# Designing a nanobody against phosphocarrier protein HPr

The target is phosphocarrier protein HPr from Mycoplasmatota: MKSFKATIIDPFGLHVRTATVLSSKMGGFKSKVTLKIVGGATADVKSIINLMSLAVKQNTAVEFIIEGEDEEKAYEELQKALKDNKLI

The starting nanobody, numbered sequentially rather than by an antibody scheme: QGQLVESGGGLVQPGGSLRLSCADAGSTFSRYVVAWYRQAPGKERELVARIPTDGGIDYADFVKGRFTISRDNAKSTLYLQMNSLKPEDTAMYYCARFLLRGLQFLSYWGQGTRVTVSA

However plausible they seem, all structures and binding effects here are computed predictions, not measurements.

## Round 1

Q: Is it true that giving the nanobody tyrosine in place of Arg50 and valine in place of Leu103 would leave binding unaffected?

A: No, predicted binding would drop sharply. Arg50, in the CDR2 loop, hydrogen-bonds to the target's Ser53 and Thr42 backbone, while Leu103, in CDR3, rests against target Thr20. The variant has no reliable bound structure. A rigid tyrosine may be unable to replace arginine's far-reaching hydrogen bonds, though either swap could be responsible. Neither is kept.

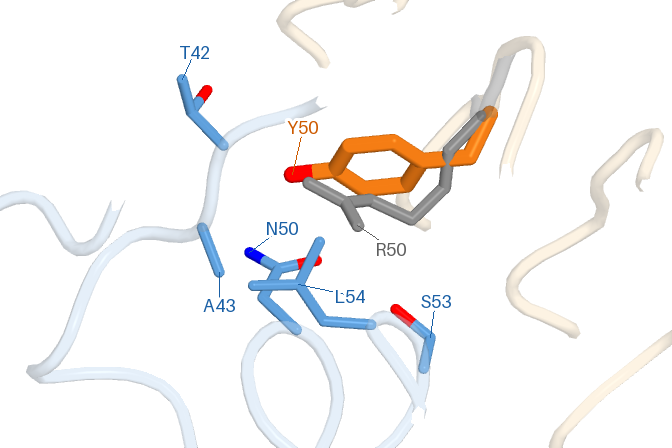
Tyrosine in place of Arg50, overlaid on the parent's pose near target Thr42 and Ser53, with the old side chain gray, the new one orange and target residues blue. Throughout, dashed lines are the polar contacts of just the one model drawn; a bond that most other predictions lack is treated as absent in the text.

## Round 2

Q: How do lysine in place of Arg50, aspartate in place of Tyr59 and isoleucine in place of Leu103 look for binding?

A: Poor; modelled binding deteriorates. Lysine preserves the bond to the target's Thr42 backbone but not to Ser53, suggesting that positive charge alone is insufficient. Ile103 gives up target Thr20 and only grazes Val16, and the nanobody's Phe98 loses its packing against target Ile49. Position 59 in CDR2 stays peripheral. The parent sequence stands.

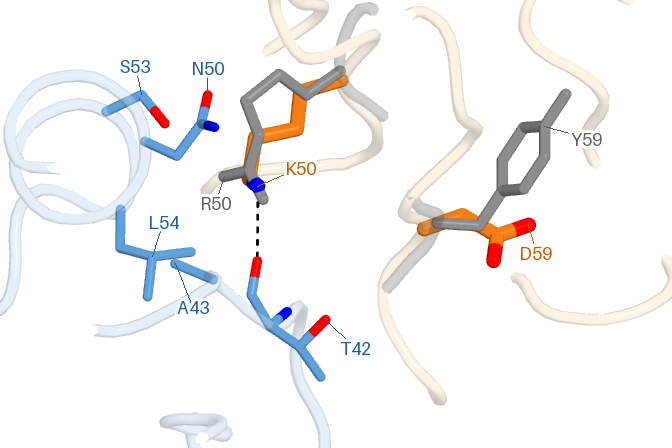
Lysine in place of Arg50 and aspartate in place of Tyr59, with target Thr42 and Ser53.

## Round 3

Q: Does the variant with phenylalanine in place of Tyr59 and tryptophan in place of Leu99 show enhanced affinity over the parent sequence?

A: No, predicted affinity is diminished. Tyr59 only brushes the target's Gly40 and Ala41, as Leu99 in CDR3 does the target's Ile49. These faint contacts do not explain the loss, and the variant's placement is uncertain. Both swaps are dropped.

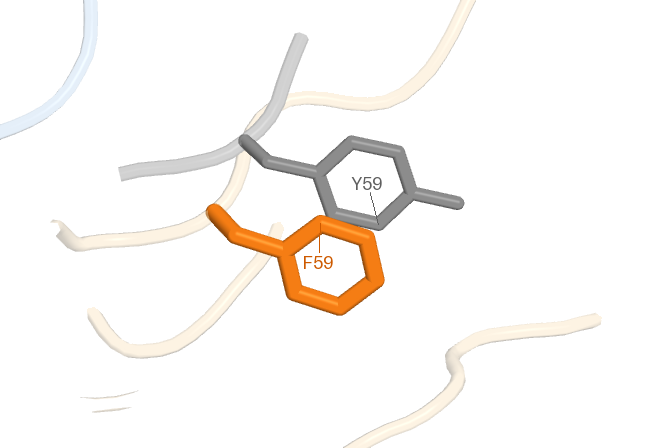
Phenylalanine in place of Tyr59, with no target residue near enough to draw.

## Round 4

Q: Is binding impaired by glycine in place of Arg50, histidine in place of Tyr59 and leucine in place of Phe105?

A: Yes, it is predicted to be severely impaired. Glycine has no side chain to supply Arg50's hydrogen bonds, and leucine offers less surface than CDR3's Phe105, which lies against target Ile49 and Met52. Both losses could matter, but no dependable complex emerges to show it. The parent sequence stays.

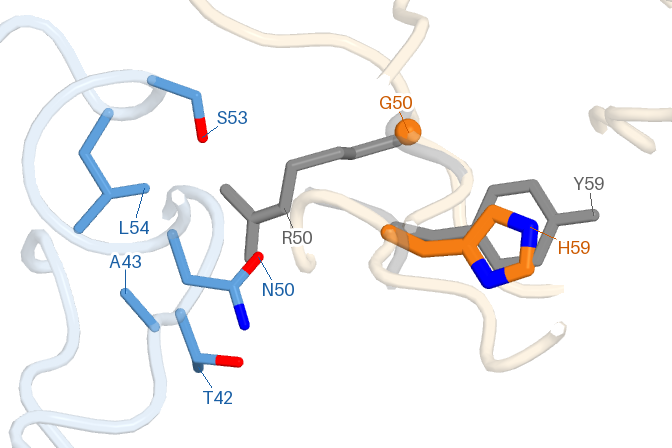
Glycine in place of Arg50 and histidine in place of Tyr59, overlaid on the parent's pose with target Thr42 and Ser53.

## Round 5

Q: Is it true that leucine in place of Phe98 and lysine in place of Leu100 would leave binding unaffected?

A: No, computed binding would fall steeply. In the parent's CDR3, Phe98 presses against target Ile49 and Ser53, and Leu100 against target Ile48 and Ile49. The new contacts are uncertain, but burying a charged lysine against greasy isoleucines would probably be costly. The pair is discarded.

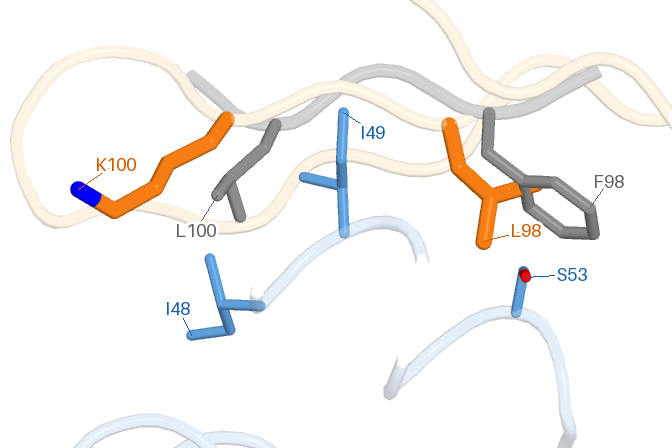
Leucine in place of Phe98 and lysine in place of Leu100, with target Ile48, Ile49 and Ser53.

## Round 6

Q: How do phenylalanine in place of Tyr59 and serine in place of Leu100 look for binding?

A: Very poor; predicted binding deteriorates greatly. The variant cannot be placed reliably. Since Tyr59 hardly meets the target, the likelier cause is that a small, polar serine cannot cover target Ile48 and Ile49 as leucine does. Neither swap is kept.

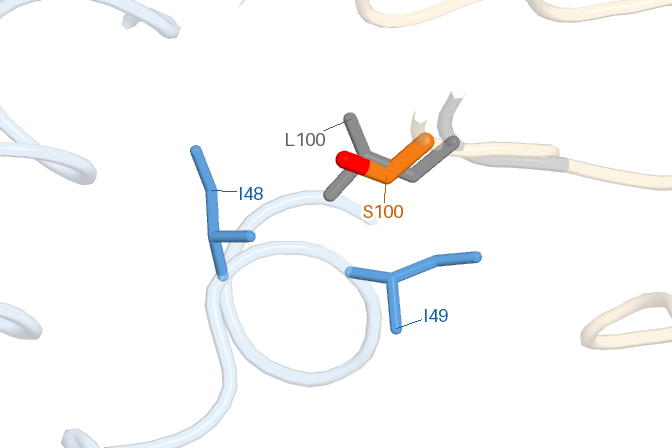
Serine in place of Leu100, with target Ile48 and Ile49.

## Round 7

Q: Does the variant with arginine in place of Tyr59, phenylalanine in place of Leu99 and tryptophan in place of Leu100 show enhanced affinity?

A: No, expected affinity is greatly diminished. Of the residues replaced, only Leu100 sits firmly against the target, at Ile48 and Ile49. Tryptophan is hydrophobic too but may be too bulky there, a tentative reading given the accompanying swaps and the lack of a trustworthy structure. The starting design remains the parent sequence.

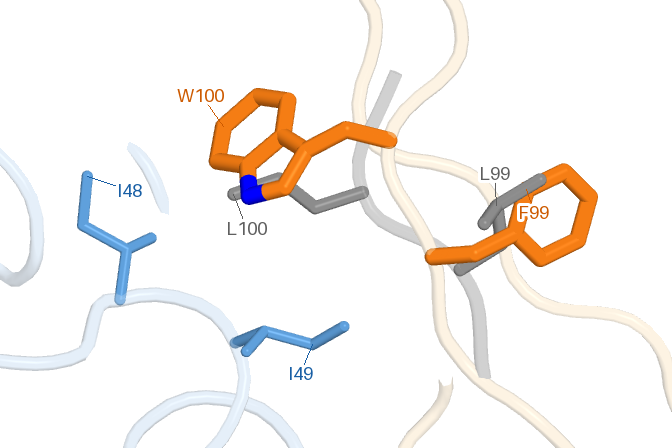
Tryptophan in place of Leu100 and phenylalanine in place of Leu99, with target Ile48 and Ile49.

## Round 8

Q: Is binding impaired by leucine in place of Phe98 and arginine in place of Ser107?

A: Not at all; predicted binding is enhanced. Leu98 maintains the packing against target Ile49 and Ser53. Further along CDR3, Ser107 has no lasting contact, whereas the longer arginine hydrogen-bonds to the target's Met52 backbone, a plausible source of the gain. The result also casts suspicion on Lys100 in round 5, which shares Leu98. Both swaps enter the parent sequence.

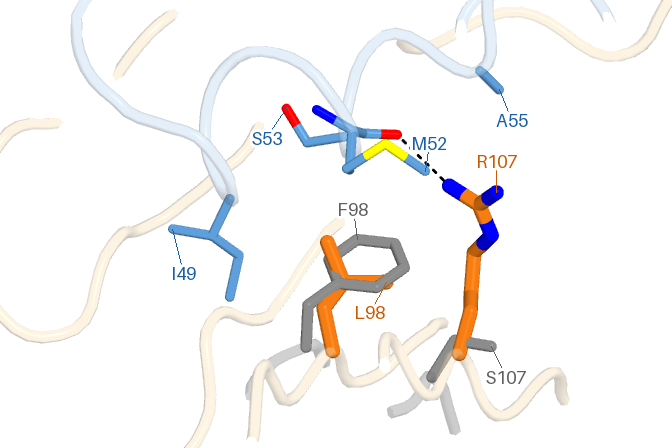
Leucine in place of Phe98 and arginine in place of Ser107, with target Ile49, Met52 and Ser53.

## Round 9

Q: Is it true that histidine in place of Asp58 and serine in place of Leu99 would leave binding unaffected?

A: No, modelled binding would rise. Asp58 in CDR2 bonds to target Thr42 in the starting design but has no stable contact in the current parent. Histidine, with its flat, polar ring, lies against target Ala41 and Thr42 and hydrogen-bonds to the latter's backbone. That may explain the gain, since Ser99, like leucine, merely skims target Ile49. Both swaps carry forward.

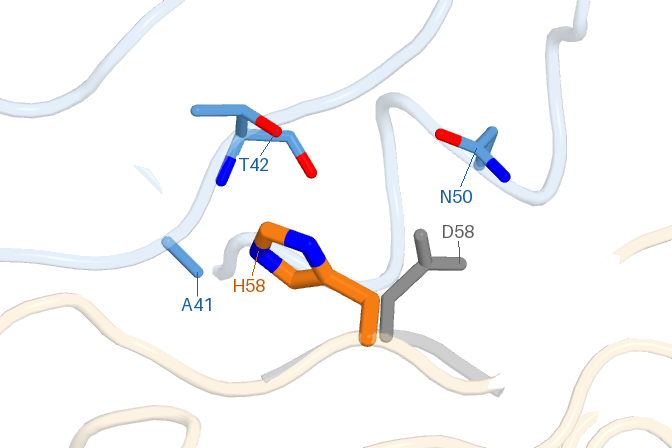
Histidine in place of Asp58, with target Ala41 and Thr42.

## Round 10

Q: How do leucine in place of His58 and tyrosine in place of Phe105 look for binding?

A: Poor; computed binding deteriorates. Leu58 still lies against target Ala41 and Thr42, but its side chain cannot hydrogen-bond. Phe105 contacts target Val16 and Met52 in this parent, and the more polar tyrosine retains only Met52. Either loss could account for the decline, and the parent sequence stands.

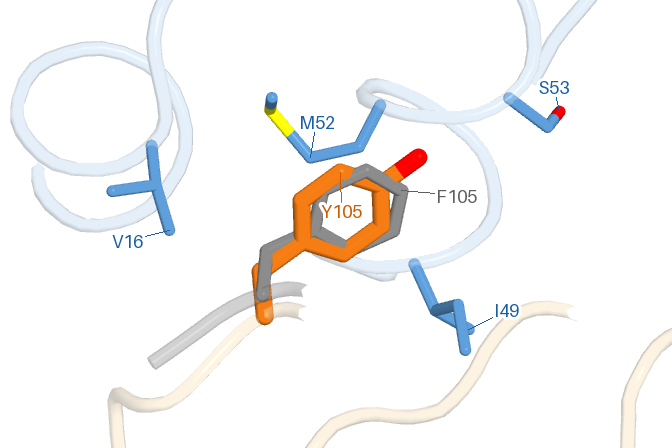
Tyrosine in place of Phe105, with target Val16 and Met52.

## Round 11

Q: Does the variant with aspartate in place of His58 and leucine in place of Phe105 show enhanced affinity over the parent sequence?

A: No, predicted affinity is diminished. Asp58 hydrogen-bonds to the backbone and side chain of target Thr42 but no longer covers Ala41. Leu105 holds target Met52 and loses Val16. The added hydrogen bonding apparently cannot offset the lost packing, and both swaps are dropped.

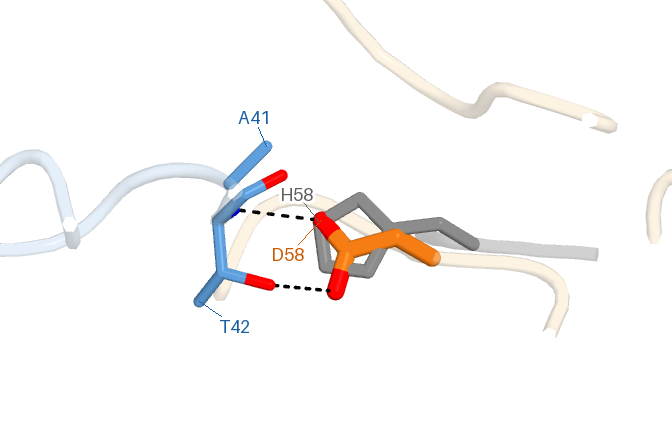
Aspartate in place of His58, with target Ala41 and Thr42.

## Round 12

Q: Is binding impaired by serine in place of Pro52, threonine in place of Leu103 and threonine in place of Gln104?

A: Not at all; it is predicted to be enhanced. In CDR2, Ser52 grazes target Asn50, where proline has no persistent contact. In CDR3, Thr103 trades leucine's packing against target Thr20 for a light touch on Val16 and Thr20, and position 104 remains unengaged. These contacts do not explain the gain, though loop shape might. All three swaps join the parent sequence.

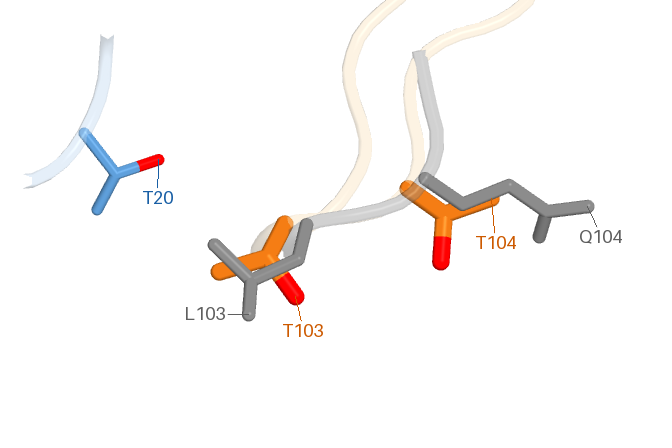
Threonines in place of Leu103 and Gln104, with target Thr20.

## Round 13

Q: Is it true that serine in place of Arg50, valine in place of Leu98 and valine in place of Thr103 would leave binding unaffected?

A: No, expected binding would drop sharply. Arg50 now bonds to target Asn50 as well as Ser53 and the Thr42 backbone, a span that serine is probably too short to bridge. Val98 may likewise fall short of target Ile49 and Ser53. No reliable structure distinguishes these possibilities, and the parent sequence stays.

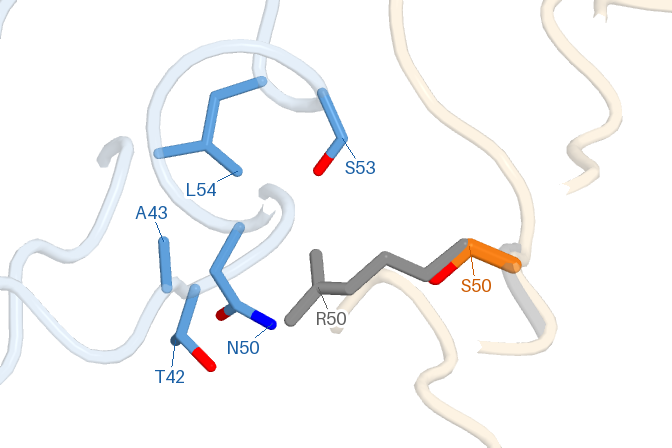
Serine in place of Arg50, overlaid on the parent's pose with target Thr42, Asn50 and Ser53.

## Round 14

Q: How do aspartate in place of Ser52, isoleucine in place of Phe105 and serine in place of Arg107 look for binding?

A: Poor; predicted binding deteriorates. Asp52 gains a hydrogen bond to target Asn50, but Ile105 loses target Val16 and Ser107 misses the target's Met52 backbone. Elsewhere, the nanobody's Arg50 lets go of target Ser53, and His58 loses its hold on target Ala41 and the Thr42 backbone. The new bond seems outweighed, and nothing carries forward.

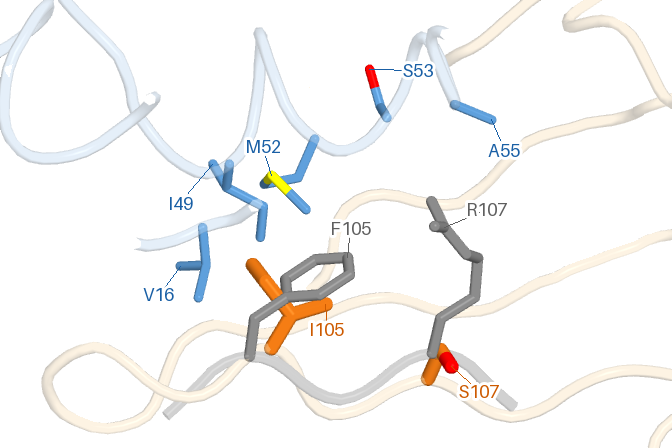
Isoleucine in place of Phe105 and serine in place of Arg107, with target Val16, Ile49 and Met52.

## Round 15

Q: Does the variant with threonine in place of Arg50, asparagine in place of His58 and methionine in place of Arg107 show enhanced affinity?

A: No, modelled affinity is greatly diminished. Thr50 forfeits arginine's hydrogen bonds and only brushes target Ser53. Asn58 bonds to the target's Thr42 backbone without histidine's packing, and Met107 loses the bond to target Met52. The nanobody's Tyr37 and Phe105 also stop packing against target Ser53 and Val16, respectively. Removing polar anchors may loosen the wider interface. The parent sequence stands.

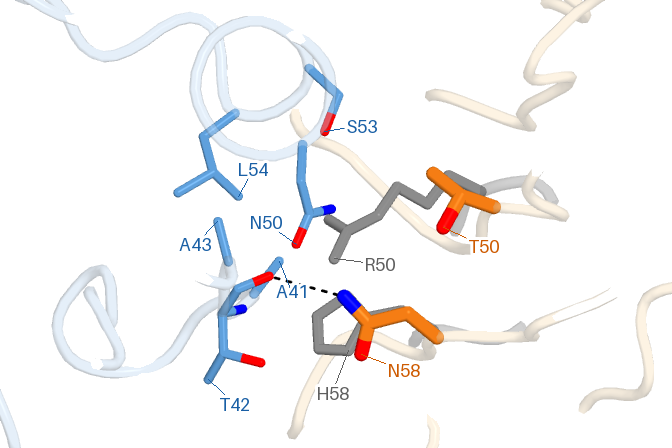
Threonine in place of Arg50 and asparagine in place of His58, with target Ala41, Thr42, Asn50 and Ser53.

## Round 16

Q: Is binding impaired by methionine in place of Leu100 and proline in place of Phe105?

A: Yes, computed binding is severely impaired. Together, Leu100 and Phe105 cover the target's hydrophobic Val16, Ile48, Ile49 and Met52. Proline removes the aromatic ring and may distort CDR3, while flexible methionine may fit less snugly, although the variant's position is too uncertain to tell. Neither swap is kept.

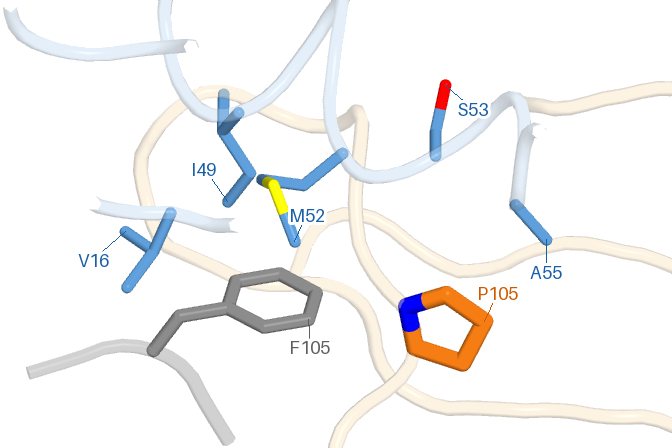
Proline in place of Phe105, overlaid on the parent's pose with target Val16, Ile49 and Met52.

## Round 17

Q: Is it true that phenylalanine in place of Ser52, aspartate in place of His58 and serine in place of Arg107 would leave binding unaffected?

A: No, predicted binding would fall steeply. The swaps remove the histidine lying against target Ala41 and Thr42 and the arginine reaching the target's Met52 backbone, while bulky Phe52 may crowd target Asn50. No convincing complex emerges, and the effects cannot be separated. The parent sequence is retained.

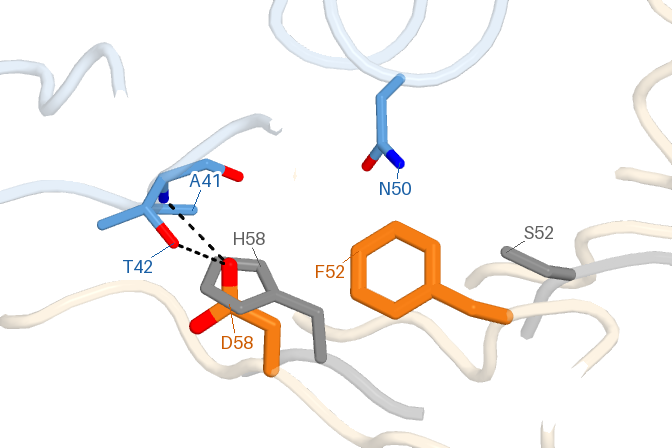
Aspartate in place of His58 and phenylalanine in place of Ser52, with target Ala41, Thr42 and Asn50.

## The final design and what HPr wants

The best design comes from round 12 and is predicted to bind far better than the start, with a confidently modelled interface. Its new residues are Ser52, His58, Leu98, Ser99, Thr103, Thr104 and Arg107.

Final sequence: QGQLVESGGGLVQPGGSLRLSCADAGSTFSRYVVAWYRQAPGKERELVARISTDGGIHYADFVKGRFTISRDNAKSTLYLQMNSLKPEDTAMYYCARLSLRGTTFLRYWGQGTRVTVSA

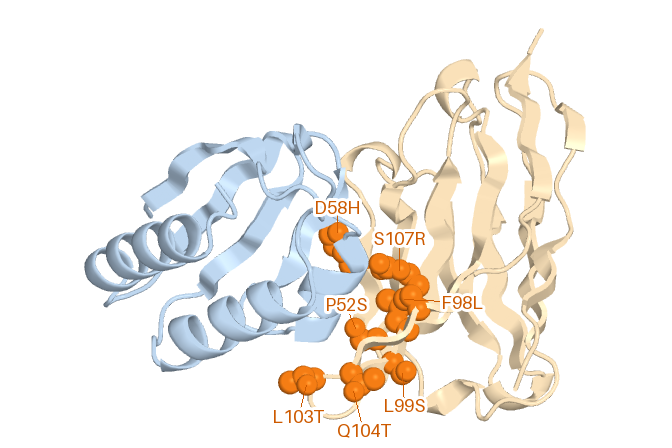
The final complex, with the target pale blue, the nanobody pale orange and side chains that differ from the start as orange spheres.

Every swap is tested alongside others, so preferences at single positions are inferences. Against the target's helices, the predictions favor well-fitted hydrophobic side chains in CDR3: leucine at 98 on target Ile49 and Ser53, leucine at 100 on target Ile48 and Ile49, and phenylalanine at 105 on target Val16, Ile49 and Met52.

Around that patch, they favor side chains that hydrogen-bond to the target's backbone. Arg50 bridges the target's strand at Thr42 and its helix at Asn50 and Ser53, His58 both packs and bonds along that strand, and Arg107 reaches target Met52.

The framework contributes too, though no round varies it. Tyr37 bonds to the target's Ser53 backbone, Asp61 forms a salt bridge with target Lys36, and Glu44 meets target Lys57. Leu47, Ala60 and Phe62 line the target's Gly39 to Ala41, while Val33 in CDR1 rests on target Ile49.

The predictions favor keeping arginine at 50 over even lysine, avoiding charged, small polar or oversized residues at 100, and leaving Phe105 in place. They do not favor a new hydrogen bond gained at the expense of established packing.